Mutations in a nanobody against a Bartonella bovis phage related protein

The target is a phage related protein from Bartonella bovis, possibly a single domain of it: MSNVIPWIRFYLDDWASGTGGMTPEQRGIYIMLLICMYDKKSPVKEDFKTLARVCNCTEKKLATVVDYLIKNDKLVQTNEGLWNLRVEEELKEAAFIQEQEENYGN

The starting nanobody, numbered sequentially along its chain, is: QVQLVESGGGLVQPGGSLRLSCAASGFTSSPDLMGWYRQAPGKQRELVARFLRSGLTYYADSVKGRFTISGDNAKNTVYLQMNSLKPEDTAVYYCNAGVYDKFGFGPTGNYWGQGTQVTVSS

The two are predicted to dock like this:
């Protein structure tokens, strides 16, 4: 049984600063892609048909926004799909906290 | 003070192999990613391969199956094994290292080596 993370920490100043140059549509697609990565706990495949449905946009719009996000270092391409280094760090921290709770019985 | 030192370039015949190395120094902590870009005369620099500190990798379609990137996080070193080389692989190969602000959503530093020439010609 995988550990499900029903919520994530959201750092207000980091988000505002990191997305300050984005349109509302770019931000909306970006956060939905991050959510996909958090839900899967691994890179998400560049299956734009599926991802466009998740992001409630056209495949063409998604491709354009993903290209923007990669070029601006908001996403990193891997052989396993689209990834984000902040998601990676948060998942590591979440796993550490869960381990502490199991060991000490909170 | 941050330095990326490439080595391993040279002249080879088509079908040959080369192994590039890039050692990073001067970082206060390990880079979050390292990789290789290349630039042929009259063309734009393009990403060839990437190695993330987590061990995840990426390859450009043009080199997939022929090139292999690997890394040693303890040494801040990345290697590119280039097999089945073709004349179109001729380029200056640049090592790249990136550092990301874990509290932001983007890089705080982007560093480049001096480049090493790879020439594939009969």
């Amino acid at each position: 049984m995988s550990n499900v993370i029903p919520w994530i920490r959201f750092y207000l100043d980091d988000w505002a600063s990191g997305t300050g140059g984005m349109t509302p549509e770019q931000r909306g697609i970006y956060i939905m892609l991050l959510i996909c990565m958090y839900d899967k706990k691994s890179p998400v495949k560049e299956d734009f048909k599926t991802l466009a449905r998740v992001c409630n946009c056209t495949e063409k719009k998604l491709a354009t926004v993903v290209d923007y996000l990669i070029k601006n270092d908001k996403l990193v391409q891997t052989n396993e799909g689209l990834w984000n280094l902040r998601v990676e760090e948060e998942l590591k921290e979440a796993a550490f906290i869960q381990e502490q709770e199991e060991n000490y019985g909170n | 003070q941050v330095q990326l030192v490439e080595s391993g370039g040279g002249l080879v015949q088509p079908g040959g192999s080369l192994r590039l190395s890039c050692a990073a120094s001067g970082f206060t902590s390990s880079p979050d990613l390292m990789g290789w870009y290349r630039q042929a005369p009259g063309k734009q620099r393009e990403l060839v391969a990437r190695f993330l500190r987590s061990g995840l990798t990426y390859y450009a379609d043009s080199v997939k199956g022929r090139f292999t990137i690997s890394g040693d996080n303890a040494k801040n070193t990345v290697y590119l094994q280039m097999n089945s080389l073709k004349p179109e692989d001729t380029a200056v190969y640049y090592c790249n290292a990136g550092v990301y602000d874990k509290f932001g959503f983007g890089p705080t530093g982007n560093y480049w080596g001096q480049g090493t020439q790879v020439t594939v010609s009969s």

All structures and effects on binding are computed predictions, not measurements.

The first variant, L52Y + S54N, alters CDR2, where binder Leu52 packs against target Val76 and Leu85, and Ser54 hydrogen-bonds to target Glu88. By the model, it is far less likely to bind than the starting design, which remains the parent. No reliable binding mode emerges. Tyrosine may crowd the hydrophobic patch, or asparagine may fit Glu88 poorly.

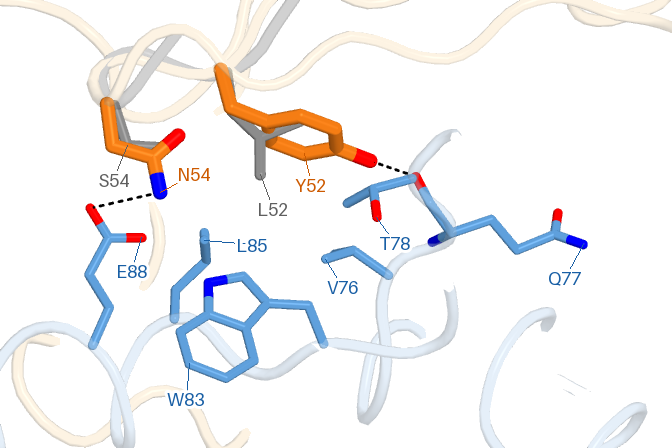
L52Y + S54N near target Val76, Leu85 and Glu88, with old side chains gray, new ones orange and target residues blue. These views use one predicted model apiece and draw its polar contacts as dashes; some don't hold up in repeat predictions, and the text doesn't count them.

L52A + G104S shortens the same leucine and adds a side chain at CDR3 Gly104, which grazes target Asp14 and Arg86. The model rates binding far less likely and cannot place the nanobody with confidence. Alanine may leave the patch uncovered, or serine may restrict the loop.

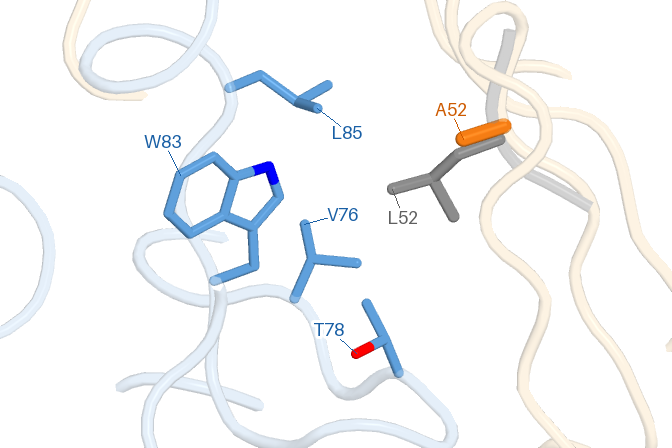
L52A near target Val76, Thr78, Trp83 and Leu85.

R50Y + K102F replaces CDR2 Arg50, which rests on target Val76, and CDR3 Lys102, whose backbone hydrogen-bonds to target Arg86. This variant is far less likely to bind in the model. Its position is uncertain, so contacts cannot show which aromatic ring is poorly tolerated.

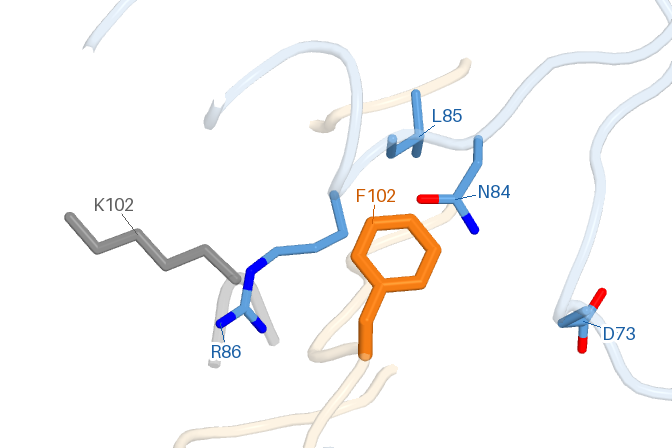
K102F laid onto the parent's pose, near target Asp73, Asn84, Leu85 and Arg86.

F103G removes a CDR3 ring from a residue that hydrogen-bonds to target Arg86 through its backbone. Predicted binding becomes far more likely, and the variant becomes the parent. The Gly103 backbone now bonds to target Asp14, binder Asp101 meets Asp14 despite their like charges, and Lys102 packs on target Tyr11. Glycine probably lets the loop settle into a closer fit.

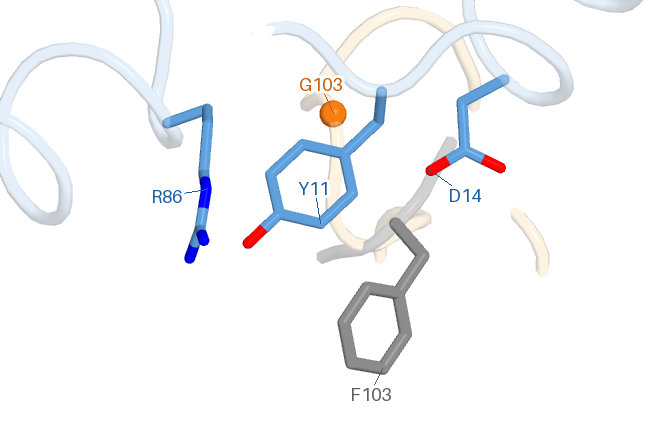
F103G near target Tyr11, Asp14 and Arg86.

In CDR1, D32L + L33F changes Asp32, which lies against target Leu85, and Leu33, which brushes target Val76 and Leu85. The model finds this pair far less likely to bind. No dependable complex forms, perhaps because the added hydrophobic bulk does not fit.

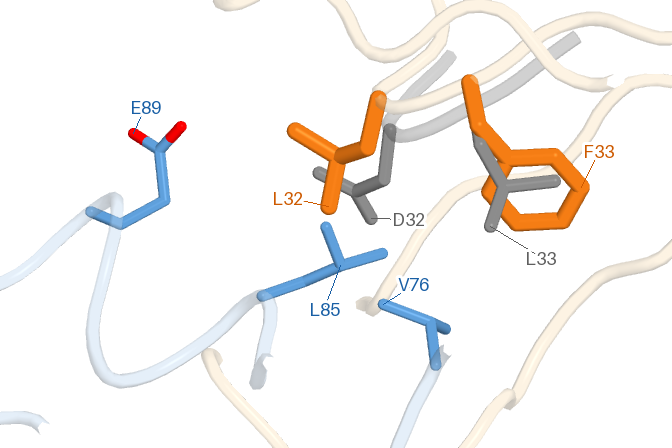
D32L + L33F near target Val76, Leu85 and Glu89.

D32T + Y59F changes Asp32 again, along with CDR2 Tyr59, whose backbone hydrogen-bonds to target Asn79. Binding is far less likely, by the model. Thr32 only skims Leu85, Phe59 loses the bond, and binder Tyr100 stops packing on target Asp73, suggesting a shift across the interface.

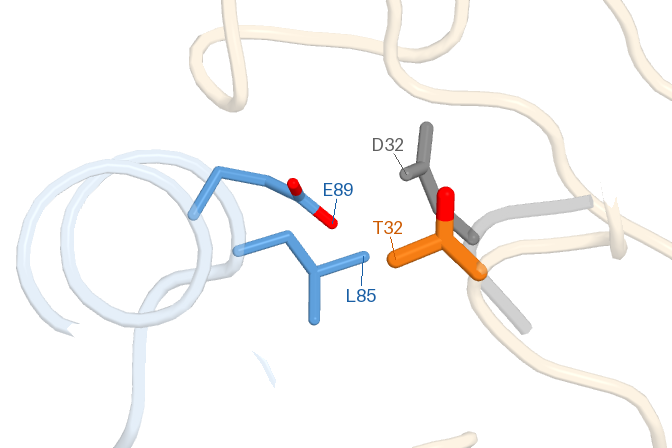
D32T near target Leu85 and Glu89.

D32H + F105D pairs another Asp32 mutation with one at CDR3 Phe105, which packs among target Phe10, Asp14, Trp15, Tyr30 and Leu34. The variant is less likely to bind, according to the model. His32 rests on target Glu89, while Asp105 makes only glancing contacts. A small charged group is probably a poor substitute in this largely aromatic pocket.

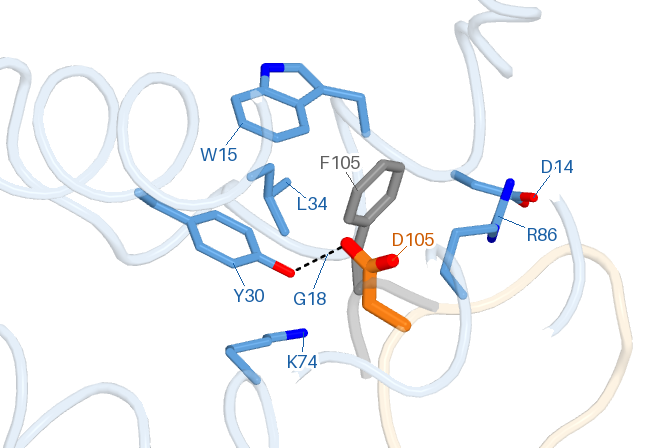
F105D near target Asp14, Trp15, Tyr30, Leu34 and Arg86.

P107V replaces a CDR3 proline lying against target Asp73. The model makes binding less likely. Valine keeps that contact, but binder Tyr100 loses its packing on Asp73 and Lys102 its backbone bond to target Asp14. In this parent, proline may help hold the loop's shape.

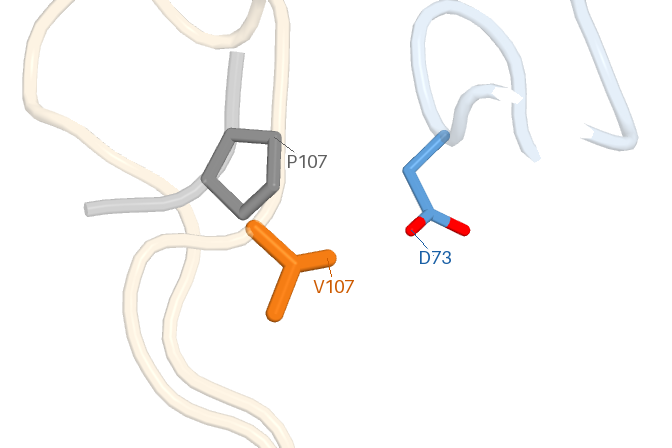
P107V beside target Asp73.

L56N puts an amide in place of a CDR2 leucine that packs on target Thr78 and Trp83. Binding is predicted to be less likely. Asparagine hardly reaches either residue, suggesting that this surface prefers a nonpolar partner.

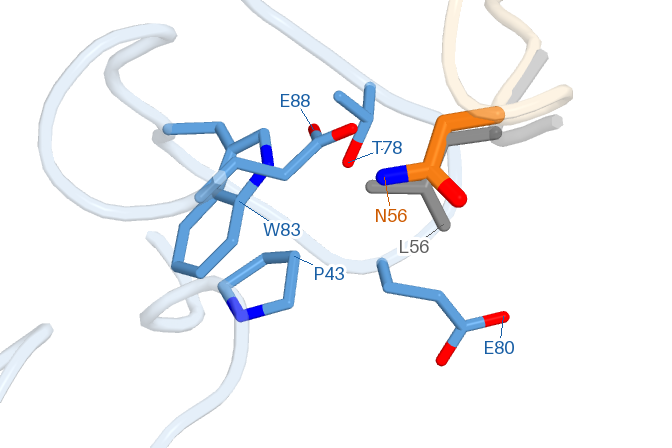
L56N near target Pro43, Thr78, Trp83 and Glu88.

D101A + G106F changes CDR3 Asp101, which sits against the like-charged target Asp14, and Gly106, which grazes target Lys74. By the model, the result is far less likely to bind. Ala101 has no stable contact, and although Phe106 packs on target Gly18 and Lys74, binder Tyr100 loses its hold on target Asp73. Loop displacement may outweigh any relief of charge repulsion.

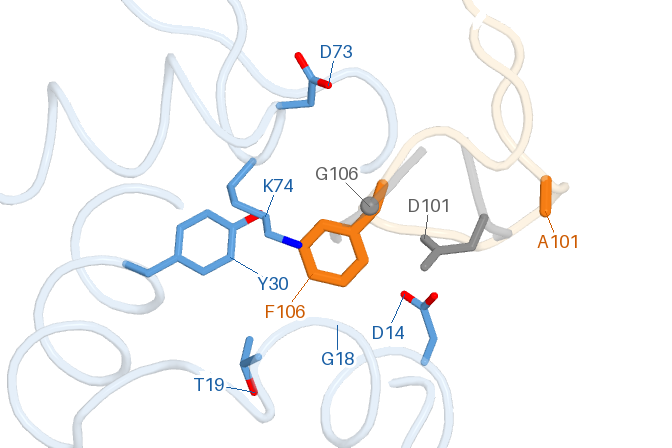
D101A + G106F near target Asp14, Gly18, Asp73 and Lys74.

L52R + F105L alters binder Leu52, on target Val76 and Leu85, and Phe105, in the aromatic pocket. The model judges binding far less likely and finds no convincing arrangement. Arginine may bring charge onto a hydrophobic patch, and leucine may underfill the pocket.

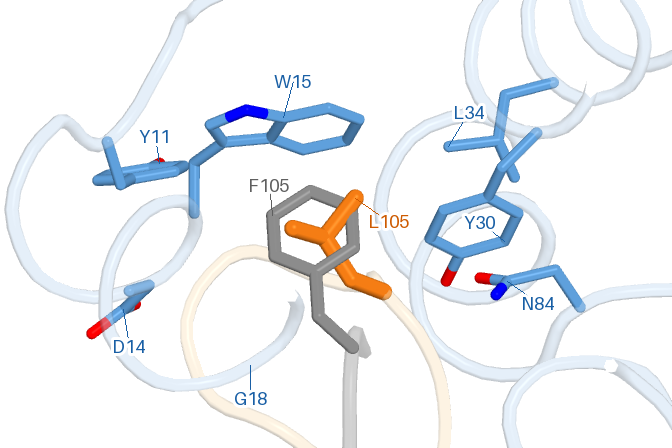
F105L near target Asp14, Trp15, Tyr30 and Leu34.

G98K + G106S adds side chains at CDR3 Gly98, which has no persistent target contact, and Gly106, beside target Lys74. This variant is more likely to bind, by the model, and becomes the parent. Lys98 packs on target Asp73, Ser106 hydrogen-bonds to Lys74, and binder Leu33 and Leu52 gain packing on target Val76 and Thr78, respectively. Both new side chains plausibly complement the charged target loop, though their contributions are not separated.

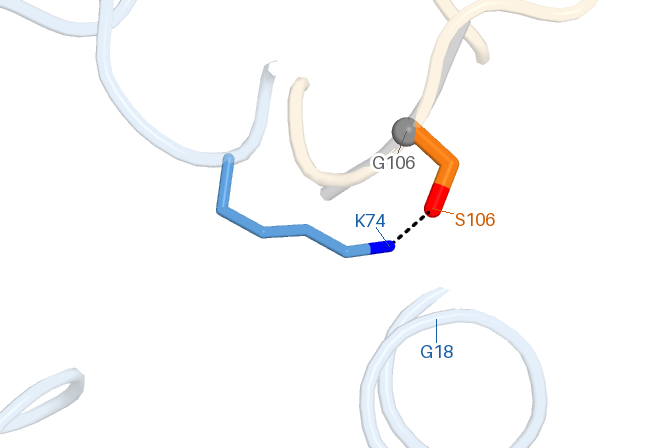
G106S near target Gly18 and Lys74.

T57Y + K102Q changes CDR2 Thr57, which hydrogen-bonds to target Asn79 through backbone and side chain, and Lys102, which contacts target Tyr11, Asp14 and Arg86. The modelled complex is less likely to form. Tyr57 keeps the backbone bonds but trades the side-chain bond for packing, Gln102 retains only a faint touch on Arg86, and binder Ser54 loses target Glu88. Either mutation could be responsible.

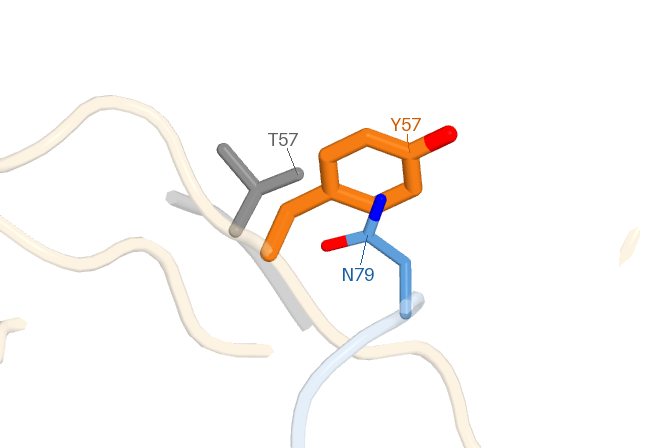
T57Y beside target Asn79.

T57S + Y100G trims Thr57, bonded to target Asn79, and CDR3 Tyr100, which packs on target Asp73 and Leu85 and hydrogen-bonds to the Asp73 backbone. The model considers it far less likely to bind. Ser57 preserves the bonds to Asn79, whereas Gly100 makes no lasting contact, so the missing tyrosine is the more probable cause.

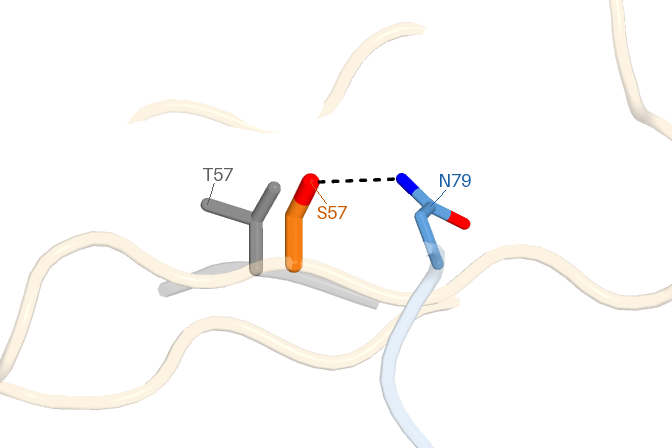
T57S beside target Asn79.

F105D alone replaces the binder ring that packs among target Phe10, Asp14, Trp15, Tyr30 and Leu34. Binding is less likely in the model. Asp105 forms a salt bridge with target Arg86 but gives up the pocket, and the ion pair apparently cannot make up for the buried ring.

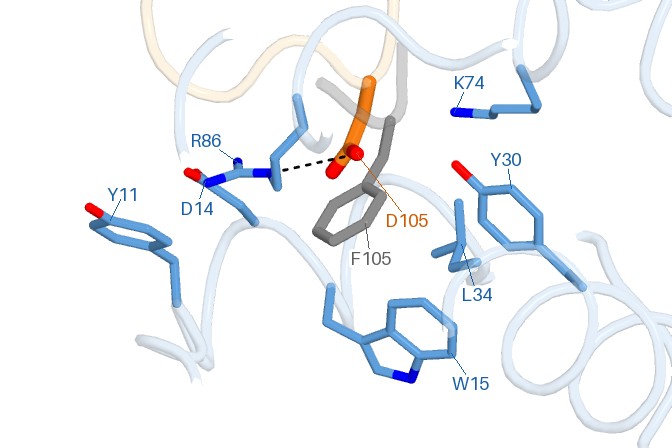
F105D near target Trp15, Tyr30, Leu34 and Arg86.

Y59W + P107V changes binder Tyr59, backbone-bonded to target Asn79, and Pro107, against target Asp73. By the model, the pair is more likely to bind, and it becomes the parent. Trp59 keeps the bond and adds packing on Asn79, Val107 stays on Asp73, binder Lys98 gains a salt bridge with Asp73, and Tyr100 reaches target Val76. Since P107V alone fared worse in an earlier parent, the gain may come from tryptophan or from the changed loop around valine.

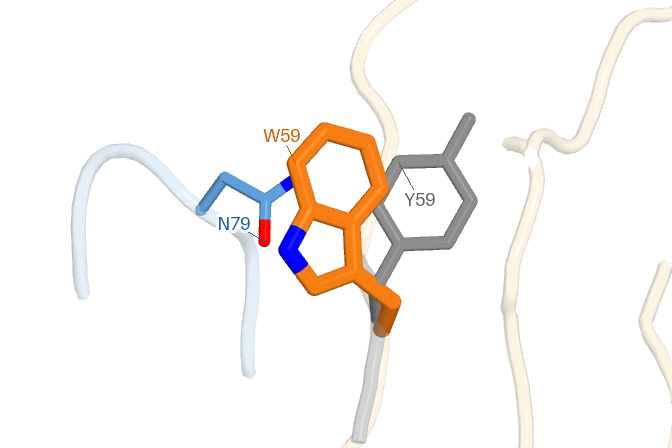
Y59W beside target Asn79.

R50M + S106D replaces binder Arg50, which packs on target Val76 and hydrogen-bonds to the backbone of target Gln77, and Ser106, bonded to target Lys74. The model ranks this variant as less likely to bind. Asp106 forms a salt bridge with Lys74 and packs on target Gly18, but Met50 scarcely touches Val76 or Gln77. Losing the arginine contacts may cost more than the salt bridge returns.

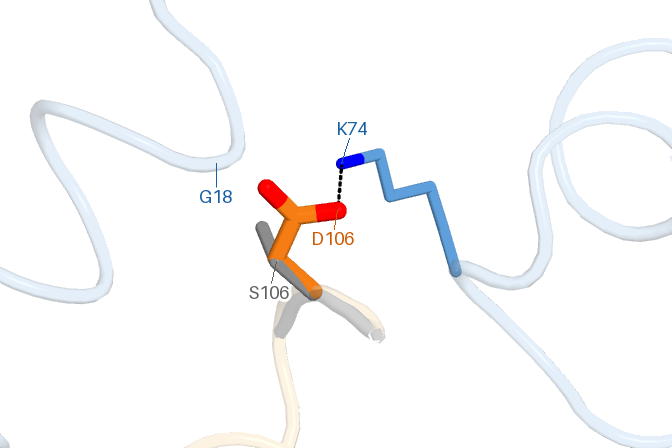
S106D near target Gly18 and Lys74.

The best design carries Y59W + G98K + F103G + G106S + P107V. By the model, it is far more likely to bind than the starting nanobody, and its interface is predicted with confidence.

Its sequence is: QVQLVESGGGLVQPGGSLRLSCAASGFTSSPDLMGWYRQAPGKQRELVARFLRSGLTYWADSVKGRFTISGDNAKNTVYLQMNSLKPEDTAVYYCNAKVYDKGGFSVTGNYWGQGTQVTVSS

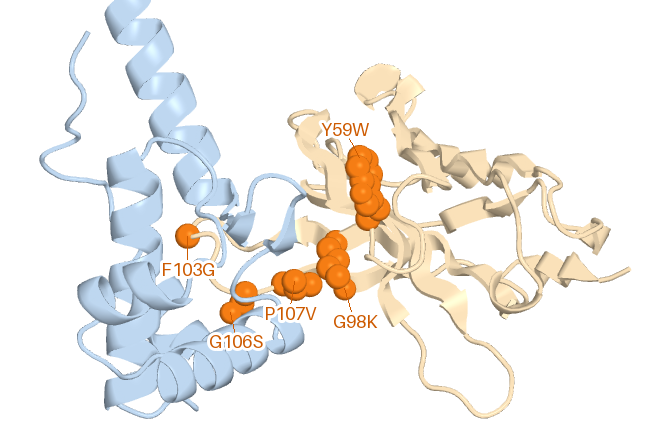
The final complex, with the target pale blue, the binder pale orange and side chains that differ from the start as orange spheres.

In CDR2, the predictions favor nonpolar side chains at binder positions 52 and 56, covering target Val76, Thr78 and Trp83. They favor keeping Arg50 against target Gln77, a small hydroxyl residue at 57 for target Asn79, and possibly tryptophan at 59. Binder Arg53 and Ser54 supply polar partners for target Glu89 and Glu88.

In CDR3, the predictions favor an aromatic ring at 105 for the pocket around target Trp15 and Tyr30, tyrosine at 100 across target Asp73 and Leu85, and glycine at 103. Lys98 and Ser106 together suit target Asp73 and Lys74. The model disfavors polar replacements for binder Leu56 or Phe105, even when a salt bridge results. Changes at binder positions 32, 50, 52 and 102 also warrant caution, as does bulk at 106, although each was tested only alongside another mutation.